Designing a minibinder against Mini-ribonuclease 3

The target was Mini-ribonuclease 3 from Eubacteriales, a member of the RNase III family, and the sequence used may be just one domain of the protein.

Target sequence: MTETEISSLSVLSLAHIGDGVYELLVRTHLVSSGISRVDRLHKESIAIVNASAQAKAAYAIMDKLSEHELAVYKRGRNARVNSVPKNTNPACYHAATGLETLFGWLWLREETDRVKQLFTIILETL

Starting design, a 64-residue minibinder: SLADEKEALRLFEEAKRNVKRYDFEDIEQVAPYMEFKRENAPKKYQAYFLALMQKYIAELKAQQ

Backbone model:
């Protein structure tokens, strides 16, 4: 996508892409780690992609972000939402949305090396 | 010990500066972040960090 097209995307669209990117990174990691049973892959994936776990991932990388990356994260974190899913801490949901917005933005910009670098930092905190 | 308290204070002050840098808006955002920093501090500092964190959160509540 062009820079103009990316800059016109909403936070929710960016976070939608980032949700997919983050899920792919997590599933790739789990398969690569030697987990072969699908029911175990599903269970371990949920443990990493839930809002509480994503909030901790966001906290782990915040001090590693450039000012522009941090601004994108904050834009996603601070976006208004009509509702937070039941049984989800609102602050964690907002932090998770910020993380997904950042990953979606980086992905659409084709910054795949940066995405992998940040994910490696996140994995070190698990 | 006094050395452990001093190091816990240093770690806590760093986390507090990050709260400002990251523009956390309210206690609901600050508290999970501070708990994350406490959990990731070396265990010998965690009790001192907790005391500092509780005082800081009380101060924020008084401001809101």
């Amino acid at each position: 996508m062009t820079e103009t097209e990316i800059s016109s995307l909403s936070v929710l669209s960016l976070a939608h892409i980032g949700d997919g990117v983050y899920e792919l990174l997590v599933r790739t990691h789990l398969v690569s780690s030697g987990i072969s049973r699908v029911d175990r892959l599903h269970k371990e994936s949920i443990a990493i992609v839930n809002a509480s776990a994503q909030a901790k991932a966001a906290y782990a990388i915040m001090d590693k972000l450039s000012e522009h990356e941090l601004a994108v994260y904050k834009r996603g974190r601070n976006a208004r939402v009509n509702s937070v899913p039941k049984n989800t801490n609102p602050a964690c949901y907002h932090a998770a949305t910020g993380l997904e917005t950042l990953f979606g933005w980086l992905w659409l910009r084709e910054e795949t090396d940066r995405v992998k670098q940040l994910f490696t930092i996140i994995l070190e905190t698990l | 010990s006094l050395a452990d308290e001093k190091e816990a204070l240093r770690l806590f002050e760093e986390a507090k500066r990050n709260v400002k840098r990251y523009d956390f808006e309210d206690i609901e955002q600050v508290a999970p972040y501070m708990e994350f920093k406490r959990e990731n501090a070396p265990k010998k500092y965690q009790a001192y960090f907790l005391a500092l964190m509780q005082k800081y959160i009380a101060e924020l509540k008084a401001q809101q």

All structures and binding effects described here were computed, and none was measured.

The site was a helical surface of the target. Tyr22, in the binder's first helix, lay against target Met62, Asp63 and Leu70. In the following binder loop, Asp23 formed a salt bridge with target Lys74 and Phe24 touched Met62. The backbones of binder Tyr22 and Asp23 hydrogen-bonded to target Arg77. From the binder's second helix, Pro32, Tyr33 and Phe36 gathered around target Tyr59, while Glu39 paired with target Lys56. Each variant was made from the best design so far and compared with it, and substitutions always refer to the binder.

The first variant was Q29D, and its predicted effect was negative. Gln29, in the second helix, had only grazed target Arg77 and Ala91, yet with aspartate there the binder could not be placed reliably. Such faint contacts did not explain the loss.

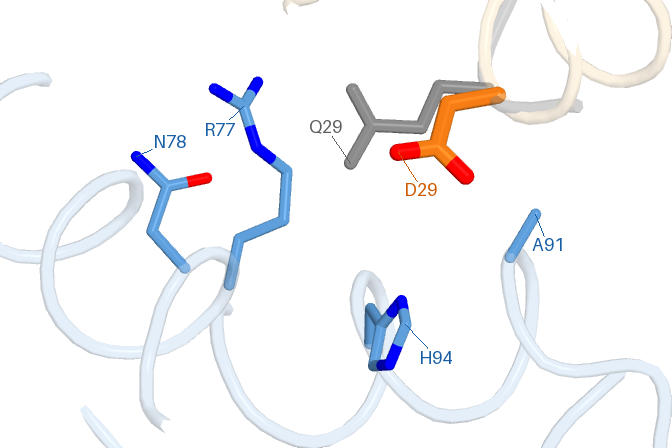
Q29D near target Arg77, Ala91 and His94, with the old side chain in gray, the new one in orange and target residues in blue. Dashes in these pictures mark polar contacts in a single prediction; the discussion ignores those that don't recur across predictions.

F36W had a neutral predicted effect. Tryptophan covered the same target residues as phenylalanine, Lys56, Tyr59 and Ala60, while binder Pro32 lost touch with Tyr59. The larger ring apparently fitted but found no new partner, and the starting design was retained.

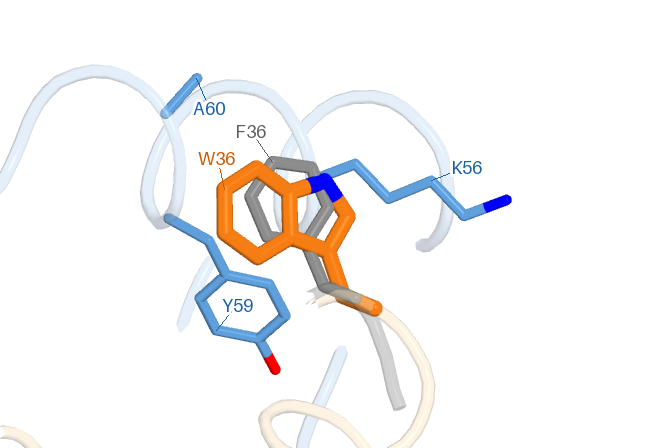
F36W beside target Lys56, Tyr59 and Ala60.

For P32L, the predicted effect was positive. Proline had reached only target Tyr59, whereas leucine also reached Ala91 and Cys92. Binder Glu25 gained a contact with target Asn78, although the Asp23 salt bridge and the Phe24 contact with Met62 were lost. Leucine probably helped by filling more of this nonpolar patch, and it also restores a backbone NH to the helix. This became the best design so far.

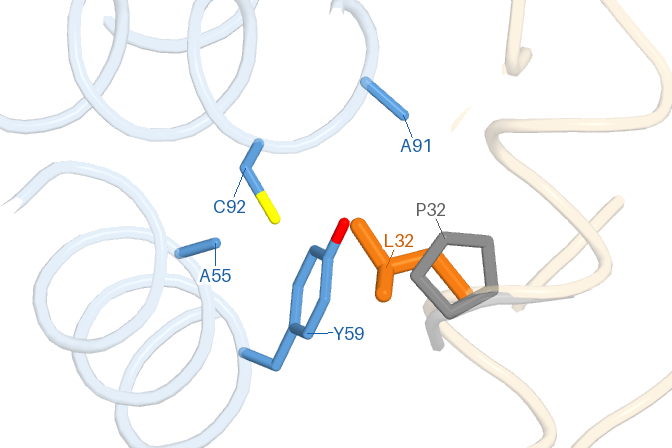
P32L with target Ala55, Tyr59, Ala91 and Cys92.

E25V+L32I+F36L gave a strongly negative predicted effect, with no dependable binding arrangement. It changed the loop residue touching target Asn78 and two of the side chains around target Tyr59. Isoleucine branches closer to the backbone than leucine, and leucine offers less surface than phenylalanine, so packing may have suffered, but no single substitution could be blamed.

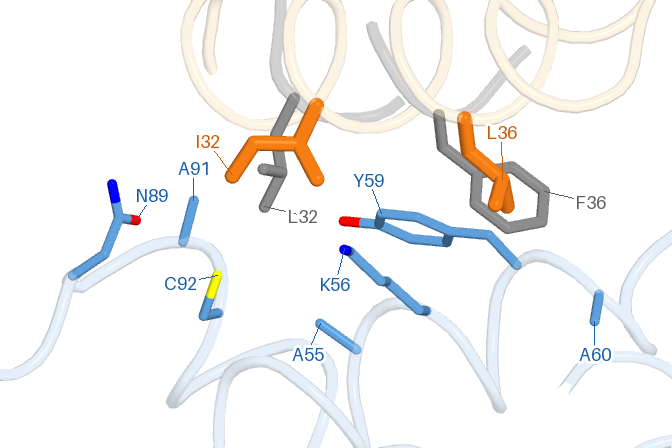
L32I and F36L near target Lys56, Tyr59, Ala60, Ala91 and Cys92.

The predicted effect of R21W+F36V+E39Y was strongly negative too. Arg21, in the first helix, had formed a salt bridge with target Glu67, rested on Leu70 and made a backbone hydrogen bond to Lys74, while Glu39 had only brushed Lys56. The variant had no trustworthy placement. Losing the arginine's charge or the ring at position 36 could each have contributed.

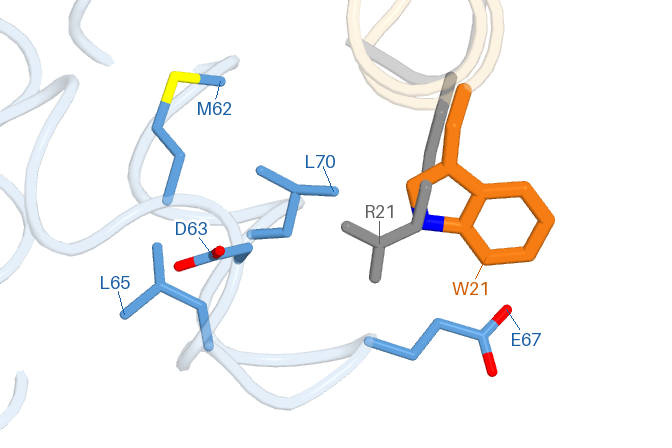
R21W near target Met62, Asp63, Glu67 and Leu70.

With D23G+Q29M+L32P, the predicted effect was strongly negative, and the complex could not be modelled with confidence. Binder Asp23 had bonded to target Arg77 through its backbone, and Gln29 had lain against target Ala91. Glycine may have loosened the loop, while proline removed the leucine that spanned target Tyr59, Ala91 and Cys92.

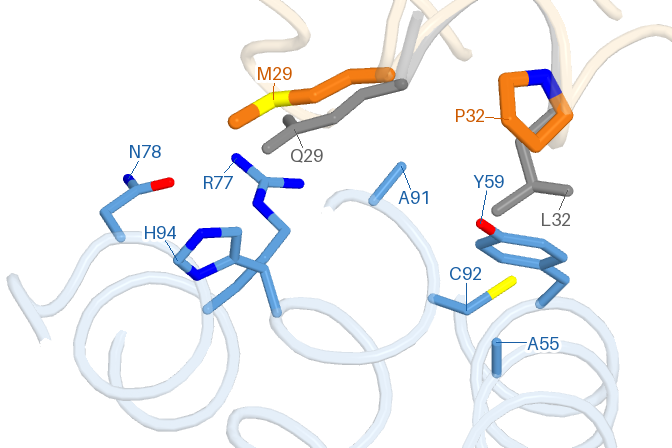
L32P and Q29M near target Tyr59, Arg77, Ala91, Cys92 and His94.

R21L+L32Y+Y33H also had a strongly negative predicted effect and left the binder's position uncertain. It removed the charge paired with target Glu67 and altered two neighbors of target Tyr59. Tyrosine may have been too bulky at 32, or histidine too polar at 33, but these possibilities were not separated.

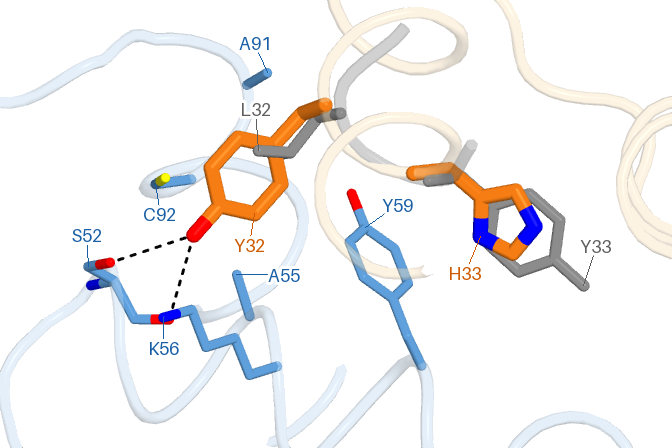
L32Y and Y33H near target Lys56, Tyr59, Ala91 and Cys92.

Q29D was then tried on the Leu32 design, where its predicted effect was neutral. Glutamine's packing against target Ala91 gave way to glancing contacts with Tyr59, Arg80, Ala91 and His94. Binder Asp23 regained its salt bridge and Phe24 met target Tyr59 and Met62, but Arg21 lost its bonds to Glu67 and Lys74, and Tyr22 its hydrogen bond to Asp63. Gains and losses seemed to cancel, and the substitution was not kept. Its milder outcome here showed that an effect can depend on the rest of the binder.

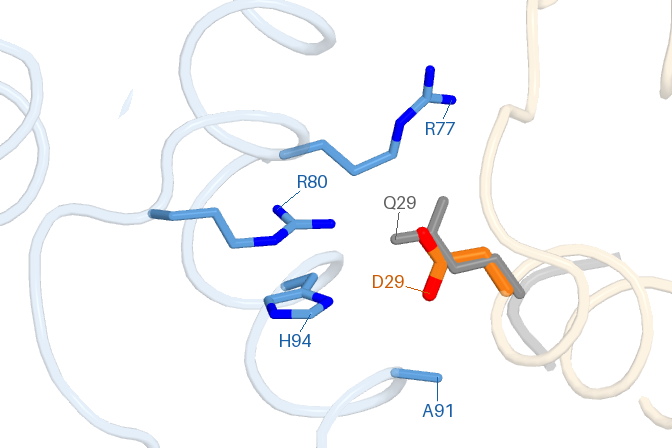
Q29D with target Arg77, Arg80, Ala91 and His94.

E5K was neutral in its predicted effect and was set aside. Neither residue at this position in the first helix made lasting contact with the target, which probably explains why reversing the charge mattered so little.

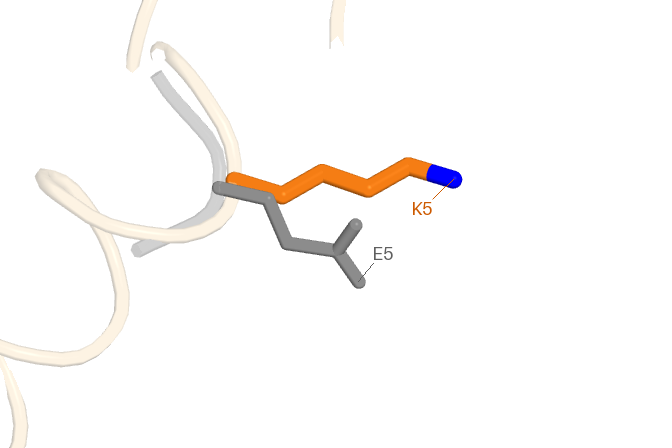
E5K, with no target residue close enough to be drawn.

Q29D+F36W+A47P produced a positive predicted effect. In place of glutamine's contact with target Ala91, Asp29 now made a salt bridge with Arg80 and a hydrogen bond to His94, both natural partners for a carboxylate. Trp36 covered target Lys56, Tyr59 and Ala60, and position 47, in the third helix, stayed clear of the target. Binder Asp23 paired with Lys74, Phe24 met Tyr59 and Tyr22 packed against Asp63, while Arg21 lost its bonds to Glu67 and Lys74 and Glu25 left Asn78. Neither Q29D nor F36W had helped alone, and A47P was never isolated, so the credit belonged to the combination. All three were carried forward.

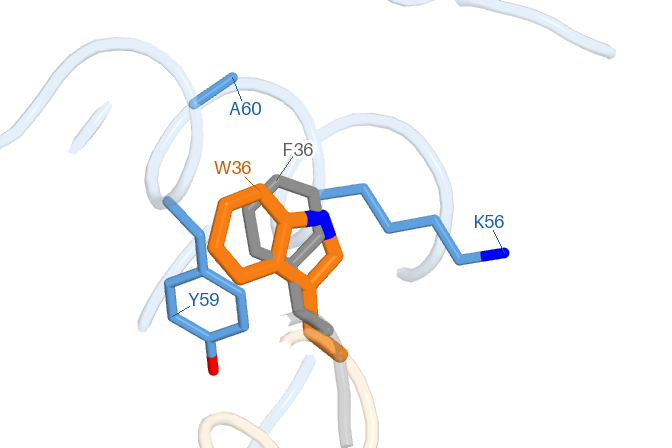
F36W in this variant, beside target Lys56, Tyr59 and Ala60.

For F24L+D29L+E39K, the predicted effect was strongly negative, and no reliable complex emerged. The variant removed the loop's aromatic ring from target Tyr59 and Met62, and replaced the carboxylate bonded to Arg80 and His94 with a hydrocarbon. It also put a positive charge near target Lys56, which Glu39 had only skimmed. Any of these might have been costly.

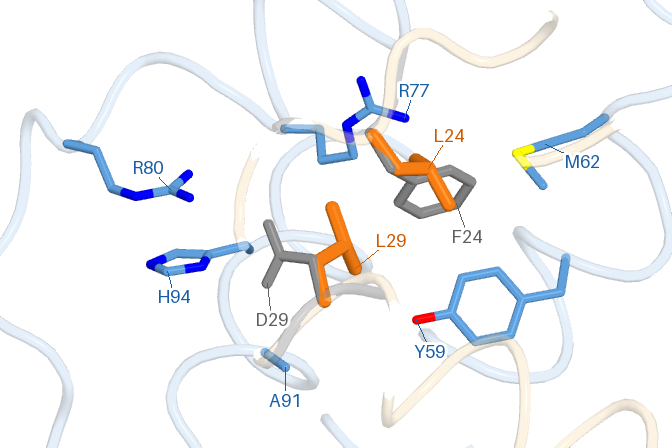
D29L and F24L, laid onto the earlier design's pose, near target Tyr59, Met62, Arg80 and His94.

D26P had a positive predicted effect. In the binder loop, Asp26 had formed a salt bridge with target Arg80, whereas proline made no persistent target contact. Binder Asp29 gained packing against His94, and Tyr22 lost its packing against Asp63. The contacts alone hardly explained the gain, but proline restricts the backbone and may have steadied the loop leading into the second helix. This variant became the best design so far.

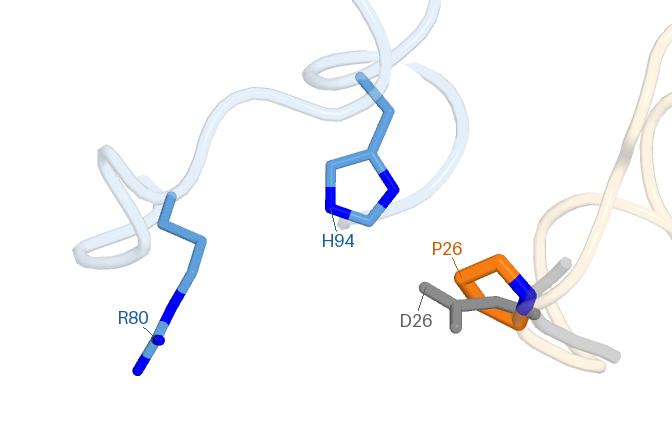
D26P near target Arg80 and His94.

The predicted effect of D29E was negative. Aspartate had nestled against target Ala91 and His94 and hydrogen-bonded to the histidine. Glutamate kept only the Ala91 contact, and binder Tyr33 lost a contact with target Met62. Since the charge was unchanged, the extra methylene probably put the carboxylate out of register with His94.

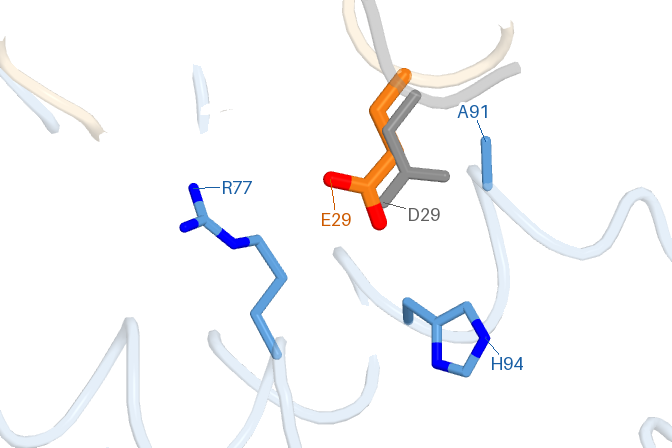
D29E with target Arg77, Ala91 and His94.

D29P gave a strongly negative predicted effect, and the binder no longer had a credible placement. Proline cannot reproduce aspartate's side-chain hydrogen bond to target His94, and it may also have distorted the second helix.

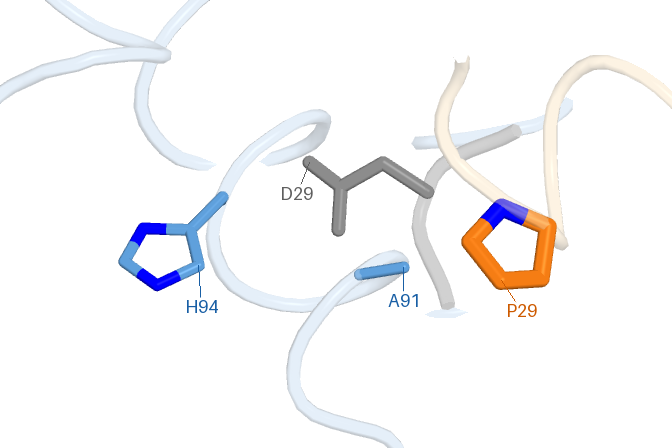
D29P beside target Ala91 and His94.

D29F likewise had a strongly negative predicted effect, with no well-defined complex. Phenylalanine could not make that hydrogen bond either, and its ring may have crowded target Ala91 and His94. Together with D29E and D29P, this suggested that the position now needed both a short reach and a polar tip.

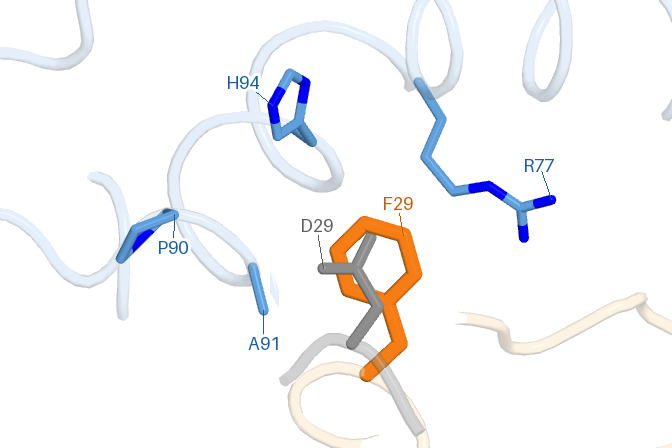
D29F near target Arg77, Pro90, Ala91 and His94.

With D23Q, the predicted effect was strongly negative. The loop kept its backbone hydrogen bond to target Arg77, but aspartate's packing and salt bridge with Lys74 were reduced to a neutral hydrogen bond. The charge pair seemed important in this design, although aspartate may also have helped to shape the loop.

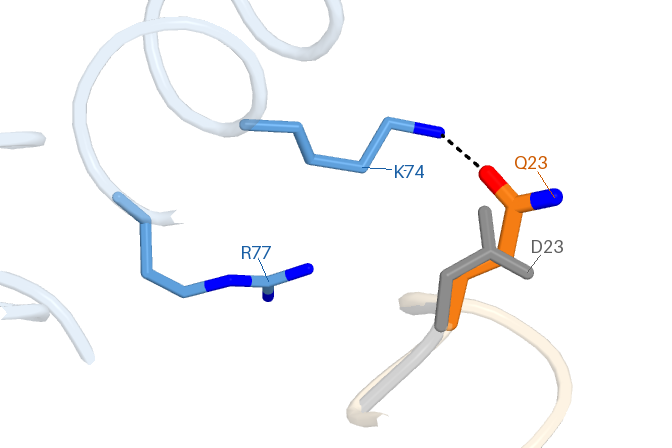
D23Q with target Lys74 and Arg77.

L32P, on its own, had a strongly negative predicted effect. Without leucine across target Tyr59, Ala91 and Cys92, the binder could not be positioned with confidence. The starting design had bound in the model with proline here, so the later substitutions may have come to depend on leucine's packing.

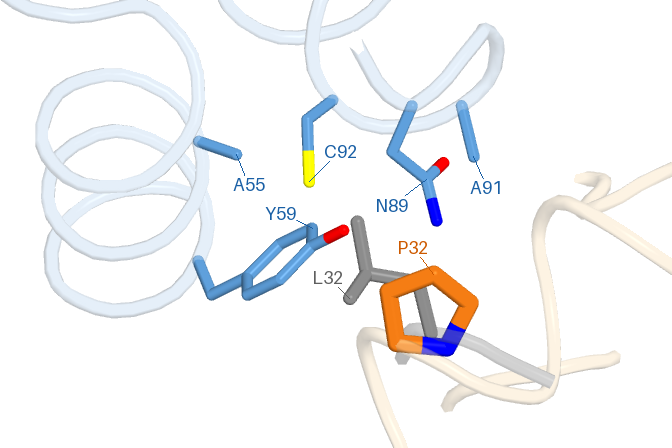
L32P near target Ala55, Tyr59, Ala91 and Cys92.

The best design overall carried D26P+Q29D+P32L+F36W+A47P. It was predicted to be far better than the starting design, and its interface was modelled with confidence.

Final sequence: SLADEKEALRLFEEAKRNVKRYDFEPIEDVALYMEWKRENAPKKYQPYFLALMQKYIAELKAQQ

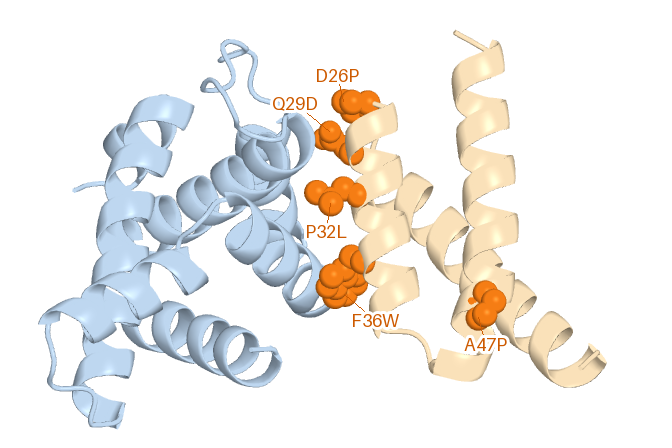
The whole final complex, with the target in pale blue, the binder in pale orange and the side chains that differ from the start as orange spheres.

The predictions favored a nonpolar cluster around target Tyr59, built from binder Phe24, Leu32, Tyr33 and Trp36. Leucine at 32 had the clearest support, linking Tyr59 to Ala91 and Cys92. Position 36 suited a large aromatic ring over Lys56, Tyr59 and Ala60, with tryptophan alone no better than phenylalanine. Binder Tyr22 covered target Met62 and Leu70, and Glu28 touched Ala91, though neither was varied.

Around that cluster, the predictions favored aspartate at 23 to pair with target Lys74, the backbones of 22 and 23 bonded to Arg77, and proline at 26 in the loop. Aspartate at 29 suited target His94, but helped only in company with other substitutions. The predictions argued against neutralizing position 23, putting proline at 32, or replacing Asp29 with a longer, bulkier or nonpolar side chain. Smaller side chains at 24, 33 and 36 also fared poorly, though only in combinations, so they remained suspects rather than established causes.